# Nanobody mutations against a cupin from unclassified Opitutaceae

Target cupin: MPQSSYTLPEDHTAFLARKIHDDRRLECIVALVGPGGGRIADHAHAHDHLIYVIDGSVTVRFDGNDIVVGKDQTLLVPAGTLHAIRNPDHVAAARIVRIEIRG

Starting nanobody, numbered sequentially along the chain: EVQLVESGGGLVQAGGSLRLSCAASGFTFSRNWMYWYRQAPGKEREWVAAILSNGDSYYADSVKGRFTISRDNSKNTVYLQMNSLKPEDTAVYYCNVDLPEDFYTSKNYWGQGTQVTVSS

Predicted structure:
């Protein structure tokens, strides 16, 4: 499957994303998350999604909890869960994969 | 106070080139990603290019291979070299930085824009 170019999604800061797979069962996105970057506000997805961190780290905040996801770690965010994601580092970017599970 | 000042726009024939500059102040330039956007008449503002703090660059499909974003951290300046210009590139070009405020918020800062007009 040919990969798309990077885009800058709405409601994100310092965040570039590229879709690398998309079919009826799942969507896979690779993203670069710059210093302080990420998703600006709490949001929810209709489907479960898995976050895998290739390099650096991100903090996922939901239900009053902060979960740090570092290199080679994963976090499953269930469908309908309000959450936000940020890279709190002031210098280093993070690189992540997000997999939306549709089926 | 964050300030972004674009320059270098003008009228150019199709196939020509222009180089835009954006002078930045009021924030730590070297640590922040910088962006160019453009807005054609009657259209929404669209992202054109990004340059990361480490110098890596990324482009919208419509300009890839023709435009080059670059930065000079010693001058707090970001550039957009535009080659092989088309009438469709006619727009006001804006320099942008988006600075995080807290976990949930950030603030976008925009320059005044510089007009690029590409004639047939």
């Amino acid at each position: 499957m040919p990969q798309s170019s990077y885009t800058l999604p709405e409601d994100h800061t310092a965040f570039l994303a590229r879709k690398i797979h998309d079919d009826r069962r799942l969507e896979c996105i690779v993203a670069l998350v710059g210093p302080g970057g990420g998703r600006i506000a709490d949001h929810a997805h209709a489907h479960d999604h898995l976050i895998y961190v290739i390099d650096g780290s991100v903090t996922v905040r939901f239900d009053g909890n902060d979960i740090v996801v570092g290199k080679d770690q994963t976090l499953l965010v269930p469908a309908g869960t309000l959450h936000a994601i940020r890279n709190p580092d002031h210098v280093a970017a993070a690189r992540i994969v997000r997999i939306e599970i549709r089926g | 106070e964050v300030q972004l000042v674009e320059s270098g726009g003008g009228l150019v024939q199709a196939g020509g080139s222009l180089r835009l500059s954006c002078a930045a102040s009021g924030f730590t330039f070297s640590r922040n990603w910088m962006y160019w956007y453009r807005q054609a008449p009657g259209k929404e503002r669209e992202w054109v290019a990004a340059i990361l703090s480490n110098g890596d660059s990324y482009y919208a499909d419509s300009v890839k291979g023709r435009f080059t974003i670059s930065r000079d951290n010693s001058k707090n300046t970001v550039y957009l070299q535009m080659n092989s210009l088309k009438p469709e590139d006619t727009a006001v070009y804006y320099c942008n930085v988006d600075l995080p405020e807290d976990f949930y918020t950030s603030k976008n800062y925009w320059g005044q824009g510089t007009q690029v007009t590409v004639s047939s």

All structures and binding outcomes here are computed predictions, not experimental measurements.

## Design 1: Phe103 to Trp, Thr105 to Gly

In the binder's CDR3, Phe103 lies against target Thr59, Arg61, Ala84, Ile85 and Arg86. Both it and Thr105 make backbone hydrogen bonds to that Arg86.

The design scores below the starting nanobody, which remains the baseline. No reliable pose emerges, so contacts cannot explain the drop.

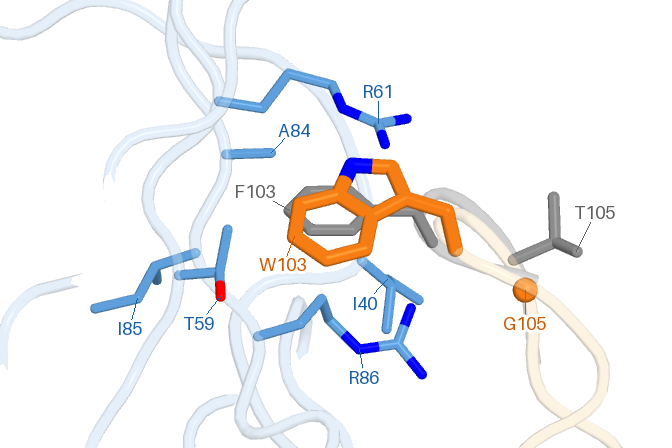
Phe103 to Trp and Thr105 to Gly near target Ile40, Arg61 and Arg86, with old side chains gray, new ones orange and target residues blue. Each close-up shows one of several predicted models, with close polar atoms joined by dashes; the discussion ignores those that don't recur across predictions.

## Design 2: Trp33 to Asp, Tyr59 to His, Asp98 to Ser

Trp33 in CDR1 covers target Ala14 through Leu16 and Leu32 through Pro35. Tyr59 in CDR2 has no consistent partner, while Asp98 in CDR3 hydrogen-bonds to target Thr13.

This combination scores far below the baseline, and its placement is uncertain. A small, charged residue probably suits that largely nonpolar patch poorly, though the other mutations may contribute.

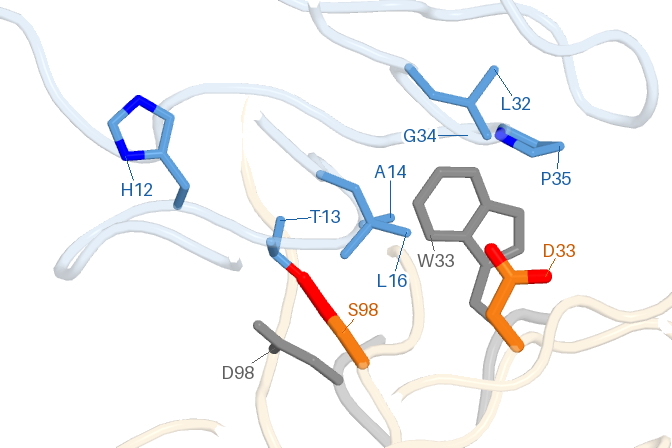
Trp33 to Asp and Asp98 to Ser, with target Thr13, Leu16 and Leu32.

## Design 3: Asp102 to Gly, Phe103 to Trp

These CDR3 neighbors both bond through their backbones to target Arg86, and the Phe103 ring rests on the surrounding strands.

The result falls below the baseline, with no dependable pose. Glycine may loosen the loop, but its effect cannot be separated from tryptophan's.

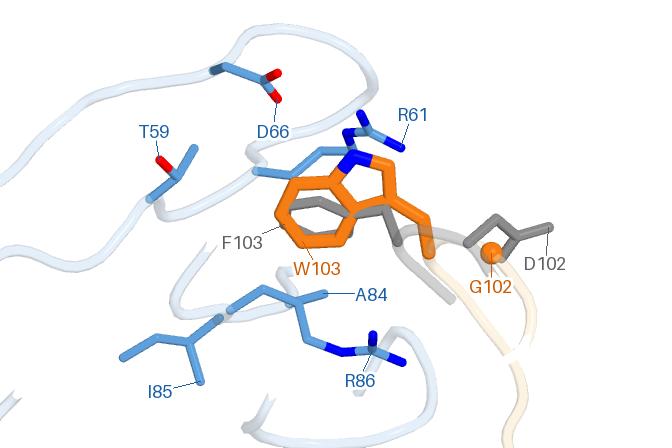
Asp102 to Gly and Phe103 to Trp beside target Thr59, Arg61 and Arg86.

## Design 4: Arg31 to Thr, Ser53 to Asn, Phe103 to Trp

Arg31 in CDR1 grazes target Pro35, His90 and Val91, and Ser53 in CDR2 just reaches that valine. Binder Phe103 occupies the patch around target Arg61 and Ala84.

The design scores above the baseline and replaces it. Asn53 hydrogen-bonds to the backbone of target Val91. Trp103 retains most of the old ring's contacts, while binder Thr105 loses its bond to target Arg86. Asparagine's longer reach plausibly helps, although no mutation is tested alone.

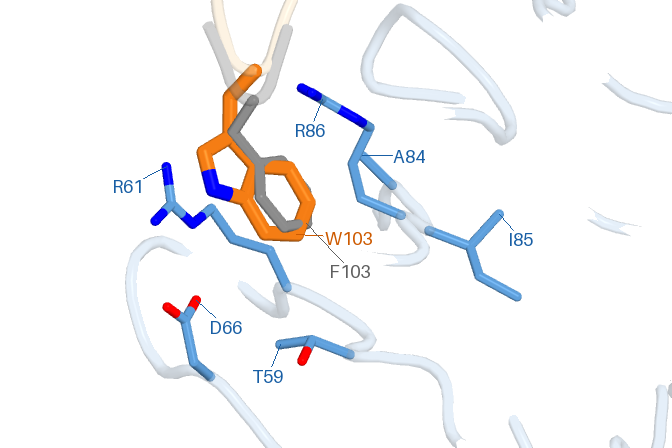
Phe103 to Trp among target Thr59, Arg61, Ala84 and Arg86.

## Design 5: Trp103 to Asp, Thr105 to Phe

Binder Trp103 rests on target Thr59, Arg61, Ala84 and Arg86, while nearby Thr105 brushes target Ile40.

The pair scores far below the baseline and cannot be placed reliably. Although aspartate could pair with the arginines, they may favor a broad ring against their flat, charged ends. Added bulk at binder position 105 could also interfere.

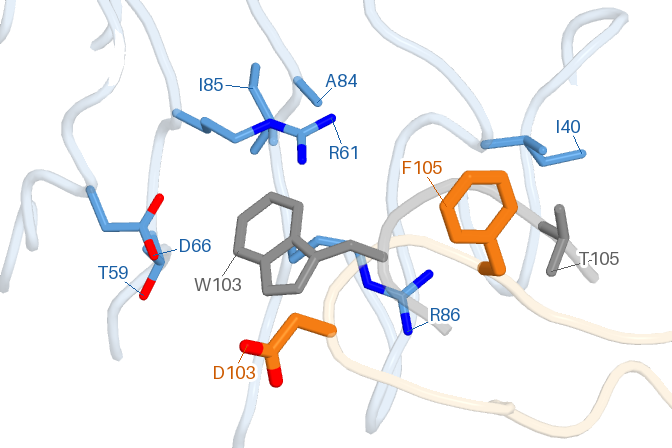
Trp103 to Asp and Thr105 to Phe, with target Ile40, Arg61 and Arg86.

## Design 6: Thr31 to Asn, Pro100 to Asp

Binder Thr31 lightly touches target Pro35 and His90, and Pro100 in CDR3 sits against target Gly36.

This design lands far below the baseline. Its binding geometry is unresolved, but losing proline may remove both a nonpolar contact and a restraint on the loop's shape.

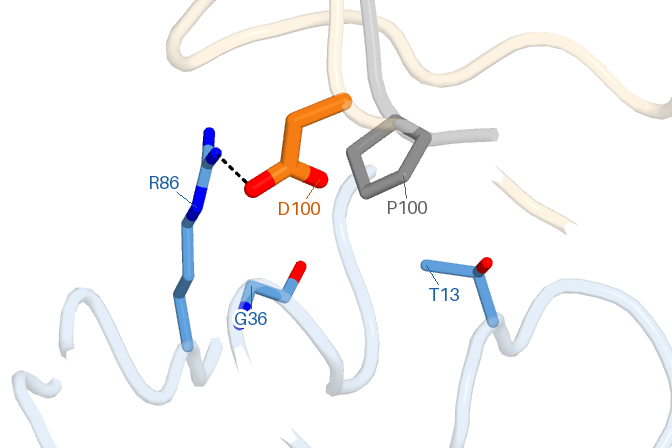
Pro100 to Asp near target Thr13, Gly36 and Arg86.

## Design 7: Asp102 to Asn, Trp103 to Gly, Tyr104 to Asn

Along CDR3, the Asp102 backbone bonds to target Arg86, Trp103 covers the adjoining strands, and Tyr104 leans on target Asp42.

Together the mutations score far below the baseline, leaving no trustworthy pose. Removing neighboring aromatic rings probably takes away much of the loop's packing surface.

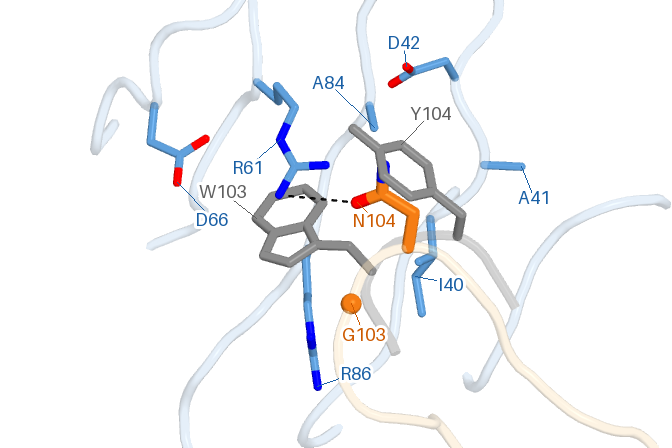
Trp103 to Gly and Tyr104 to Asn beside target Asp42, Arg61 and Arg86.

## Design 8: Tyr58 to Val, Trp103 to Gln

Tyr58 in CDR2 nestles against target Tyr6, Leu16 and Leu32. Binder Trp103 lies on the patch containing target Arg61 and Arg86.

The outcome is far below the baseline, with no clear bound arrangement. Valine is nonpolar but short, and glutamine lacks an aromatic face, so packing may suffer at both sites.

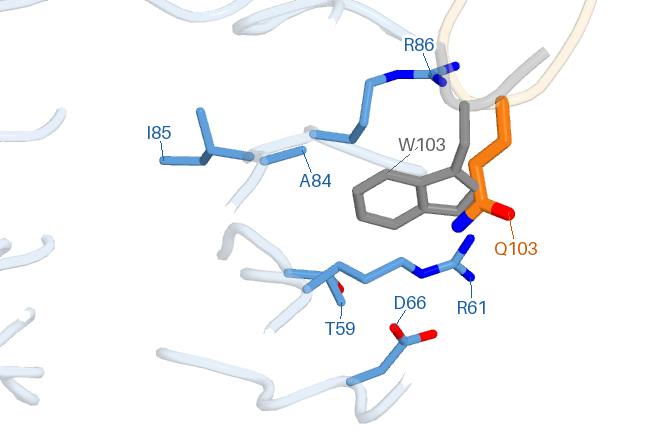
Trp103 to Gln, overlaid on the baseline pose, with target Thr59, Arg61 and Arg86.

## Design 9: Asp102 to Gly, Lys107 to Thr

Binder Asp102 makes a backbone hydrogen bond to target Arg86. Lys107, further along CDR3, has no lasting target contact.

Scoring above the baseline, this design takes its place. Gly102 only grazes target Arg86, Thr107 finds no steady partner, and binder Pro100 gains packing against target Thr13. Glycine's flexibility may let the loop settle differently, though Thr107 could also matter. Design 3 also carries Gly102 and Trp103, so their value appears to depend on the surrounding sequence.

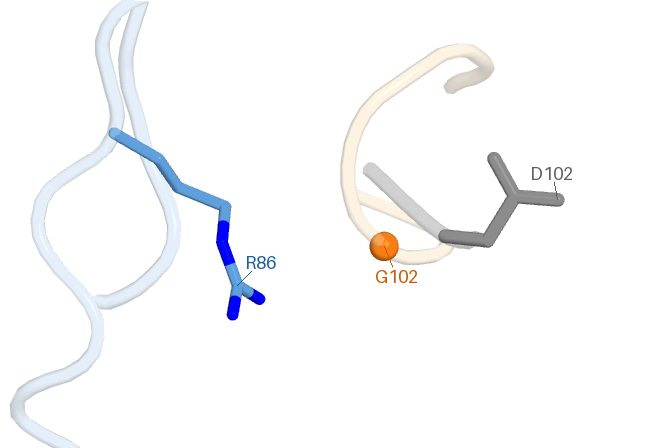
Asp102 to Gly beside target Arg86.

## Design 10: Thr31 to Ile, Gly102 to Lys

Both binder residues make only glancing contacts, Thr31 with target Pro35 and His90, and Gly102 with target Arg86.

The design scores below the baseline. Ile31 keeps the same light contacts, and Lys102 skims target Ile40 and Arg86. Binder Tyr104 gains packing on target Ala41, and binder Ser106 a hydrogen bond to target Thr13. These gains do not explain the decline; a positive charge near the arginine, or lost flexibility, might.

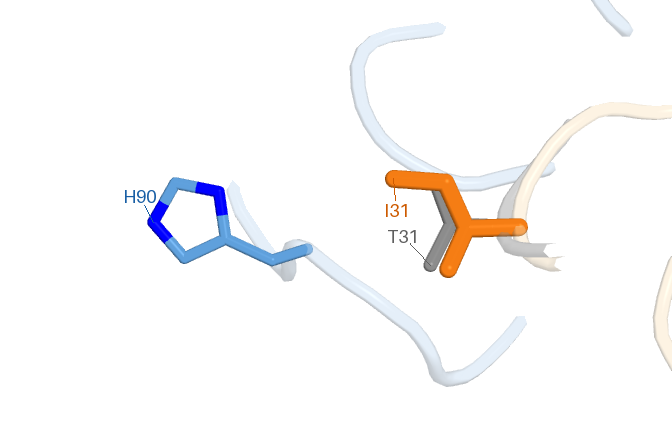
Thr31 to Ile next to target His90.

## Design 11: Thr31 to Asn, Asn53 to Ile

Binder Thr31 borders target Pro35 and His90, while binder Asn53 bonds to the backbone of target Val91.

The pair comes in far below the baseline, without a credible pose. Isoleucine's side chain cannot hydrogen-bond, a plausible cause, although Asn31 also appears in the low-scoring design 6.

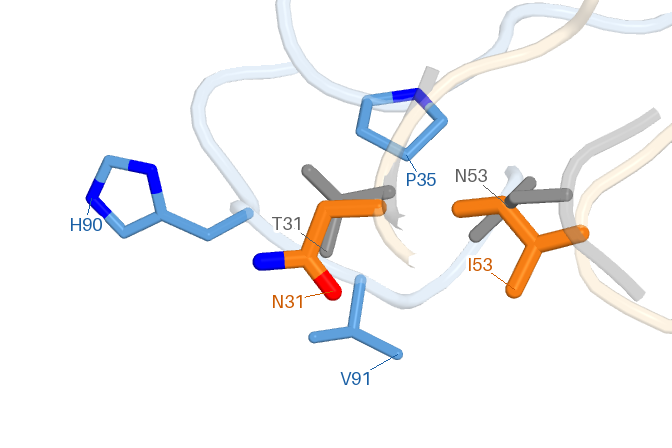
Thr31 to Asn and Asn53 to Ile, with target Pro35, His90 and Val91.

## Design 12: Asp98 to Tyr, Tyr104 to Thr

In CDR3, Asp98 hydrogen-bonds to target Thr13 through backbone and side chain, and Tyr104 rests against target Asp42.

This variant scores far below the baseline. Tyr98 lies on target Thr13 and Ala14 without those bonds, and Thr104 merely brushes target Ile40, Arg61 and Arg86. Binder Trp47 and Pro100 lose their packing on target Tyr6 and Thr13, respectively. Losing a polar anchor and a ring together may shift the wider interface.

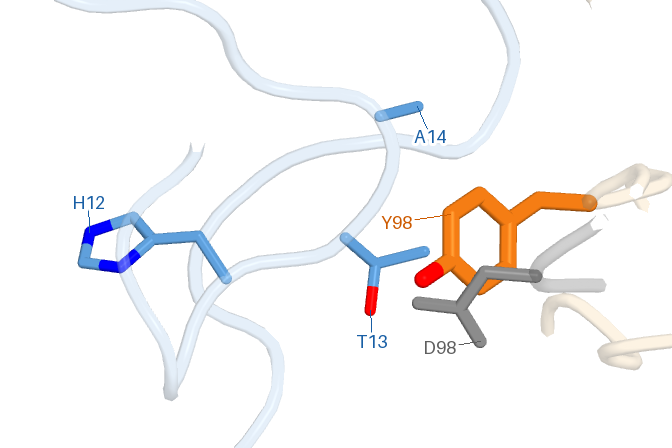
Asp98 to Tyr beside target His12, Thr13 and Ala14.

## Design 13: Thr31 to Gln, Trp33 to Tyr

In CDR1, Thr31 just reaches target Pro35 and His90, while Trp33 spans the patch around target Phe15 and Val33.

The design ends up far below the baseline, and its pose is uncertain. Tyrosine is aromatic but smaller and more polar, so it may cover the patch inadequately. Gln31 could share responsibility.

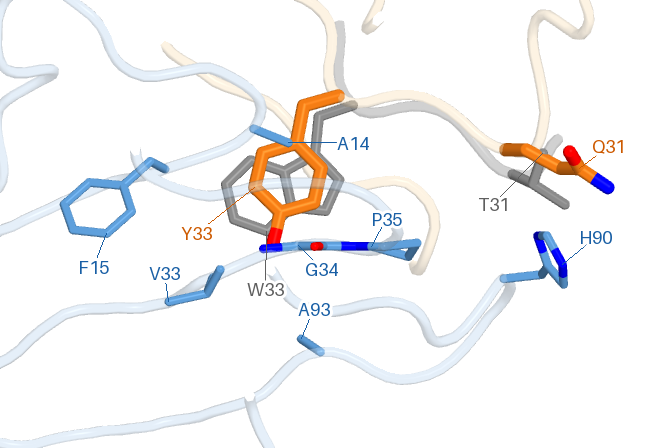
Thr31 to Gln and Trp33 to Tyr near target Phe15, Val33, Pro35 and His90.

## Design 14: Tyr35 to Lys, Tyr104 to Val

Tyr35 in CDR1 contacts target Leu8, and Tyr104 in CDR3 contacts target Asp42.

These mutations score far below the baseline and yield no convincing complex. Lysine may bring an unpaired charge against the leucine, while valine probably lacks tyrosine's reach.

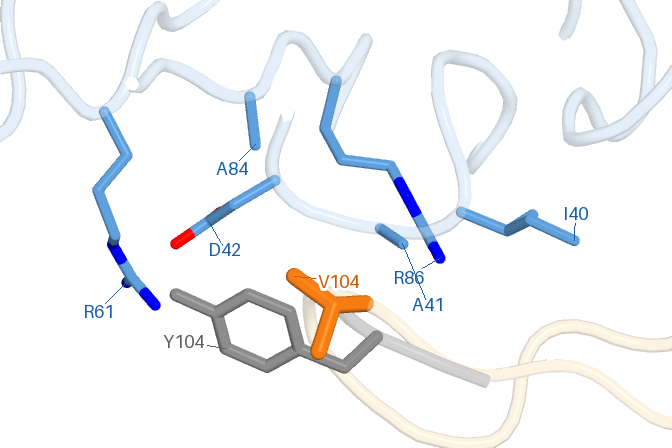
Tyr104 to Val, with target Ile40, Ala41 and Asp42.

## Design 15: Thr31 to Ser, Asn53 to Trp

Binder Thr31 sits loosely by target Pro35 and His90, and binder Asn53 hydrogen-bonds to the target's Val91 backbone.

The result is far below the baseline, with no settled placement. As with isoleucine in design 11, a hydrophobic replacement may fit poorly where a compact amide meets the backbone, though both designs also change binder position 31.

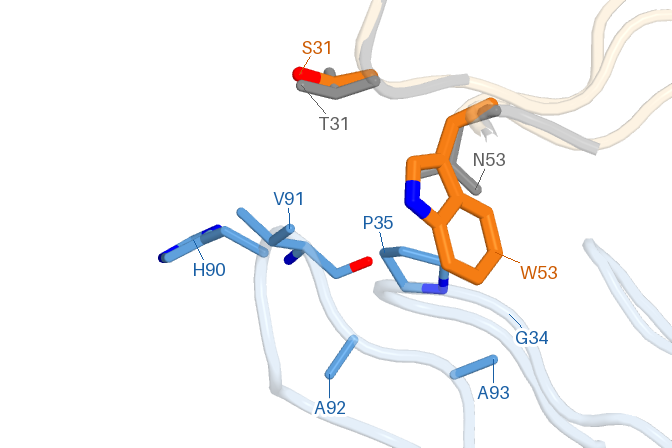
Thr31 to Ser and Asn53 to Trp near target Pro35, His90 and Val91.

## Design 16: Glu101 to Arg, Thr105 to Gly

Within CDR3, Glu101 has no persistent target contact, and Thr105 only skims target Ile40.

The design scores above the baseline, and both mutations carry forward. Gly105 forms a backbone-to-backbone hydrogen bond with target Ile40, and binder Tyr104 gains packing on target Ala41. Removing the side chain may let the main chain approach more closely. Arg101 has no steady partner, but its charge could contribute, and design 1 suggests that Gly105 is not enough in every background.

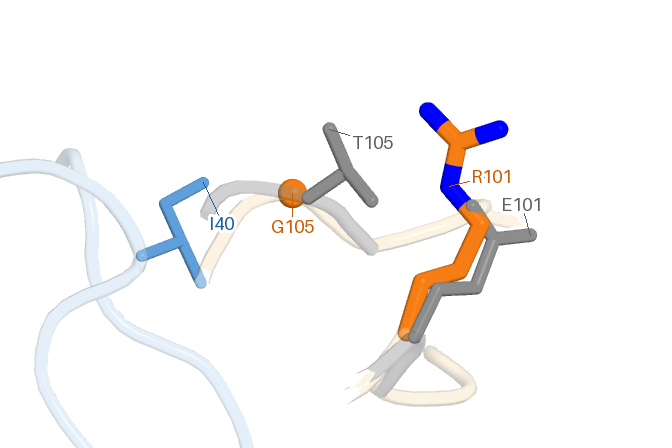
Glu101 to Arg and Thr105 to Gly, with target Ile40.

## Design 17: Trp103 to Glu, Tyr104 to Ile

Binder Trp103 now covers target Thr59 through Arg61 and Ala84 through Arg86. Binder Tyr104 lies against target Ala41 and Asp42, hydrogen-bonding to the latter.

The pair scores far below the baseline and has no reliable pose. As in design 5, an acid seems a poor substitute for the ring despite the nearby arginines, and isoleucine lacks tyrosine's flat face and hydroxyl.

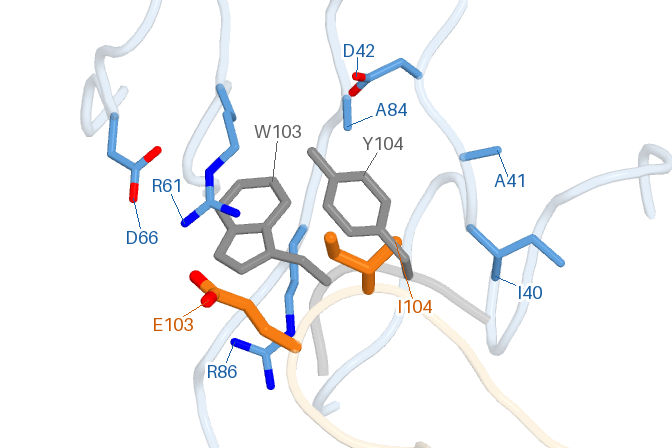
Trp103 to Glu and Tyr104 to Ile, overlaid on the baseline pose, with target Asp42, Arg61 and Arg86.

## What the predictions favor

Design 16 is the best overall and scores far above the start, with moderate confidence in its predicted interface. It carries Arg31 to Thr, Ser53 to Asn, Glu101 to Arg, Asp102 to Gly, Phe103 to Trp, Thr105 to Gly and Lys107 to Thr.

Final nanobody: EVQLVESGGGLVQAGGSLRLSCAASGFTFSTNWMYWYRQAPGKEREWVAAILNNGDSYYADSVKGRFTISRDNSKNTVYLQMNSLKPEDTAVYYCNVDLPRGWYGSTNYWGQGTQVTVSS

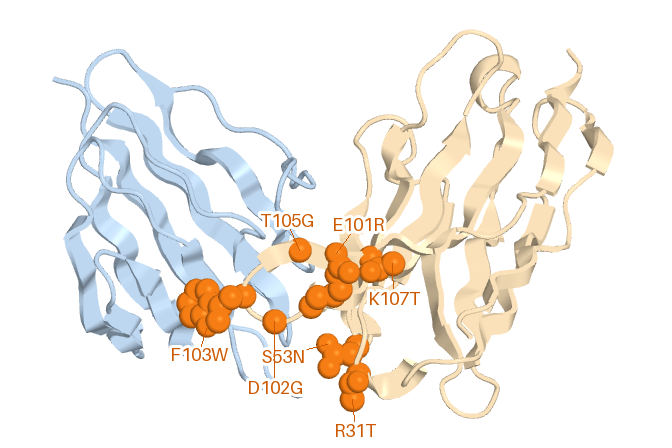
The final complex, with the target pale blue, the binder pale orange and side chains that differ from the start as orange spheres.

Every design combines mutations, so preferences at individual positions are inferences. The predictions favor binder aromatics spread across the site: Trp33 and Tyr58 around target Leu16 and Leu32, Tyr35 and Trp47 on target Leu8, Trp103 against target Arg61 and Arg86, and Tyr104 beside target Asp42.

They also favor compact polar binder residues, with Asn53 bonding to the target's Val91 backbone and Asp98 to target Thr13. Framework Asp61 and Lys64 bond to target Ser5 but are untested. In CDR3, Pro100 supplies packing, and in this background glycines at 102 and 105 make backbone bonds to target Arg86 and Ile40.

For predicted binding, the changes to avoid are shrinking the binder's contacting aromatics, replacing them or Pro100 with charged residues, and putting bulky hydrophobic side chains at binder positions 53 and 98.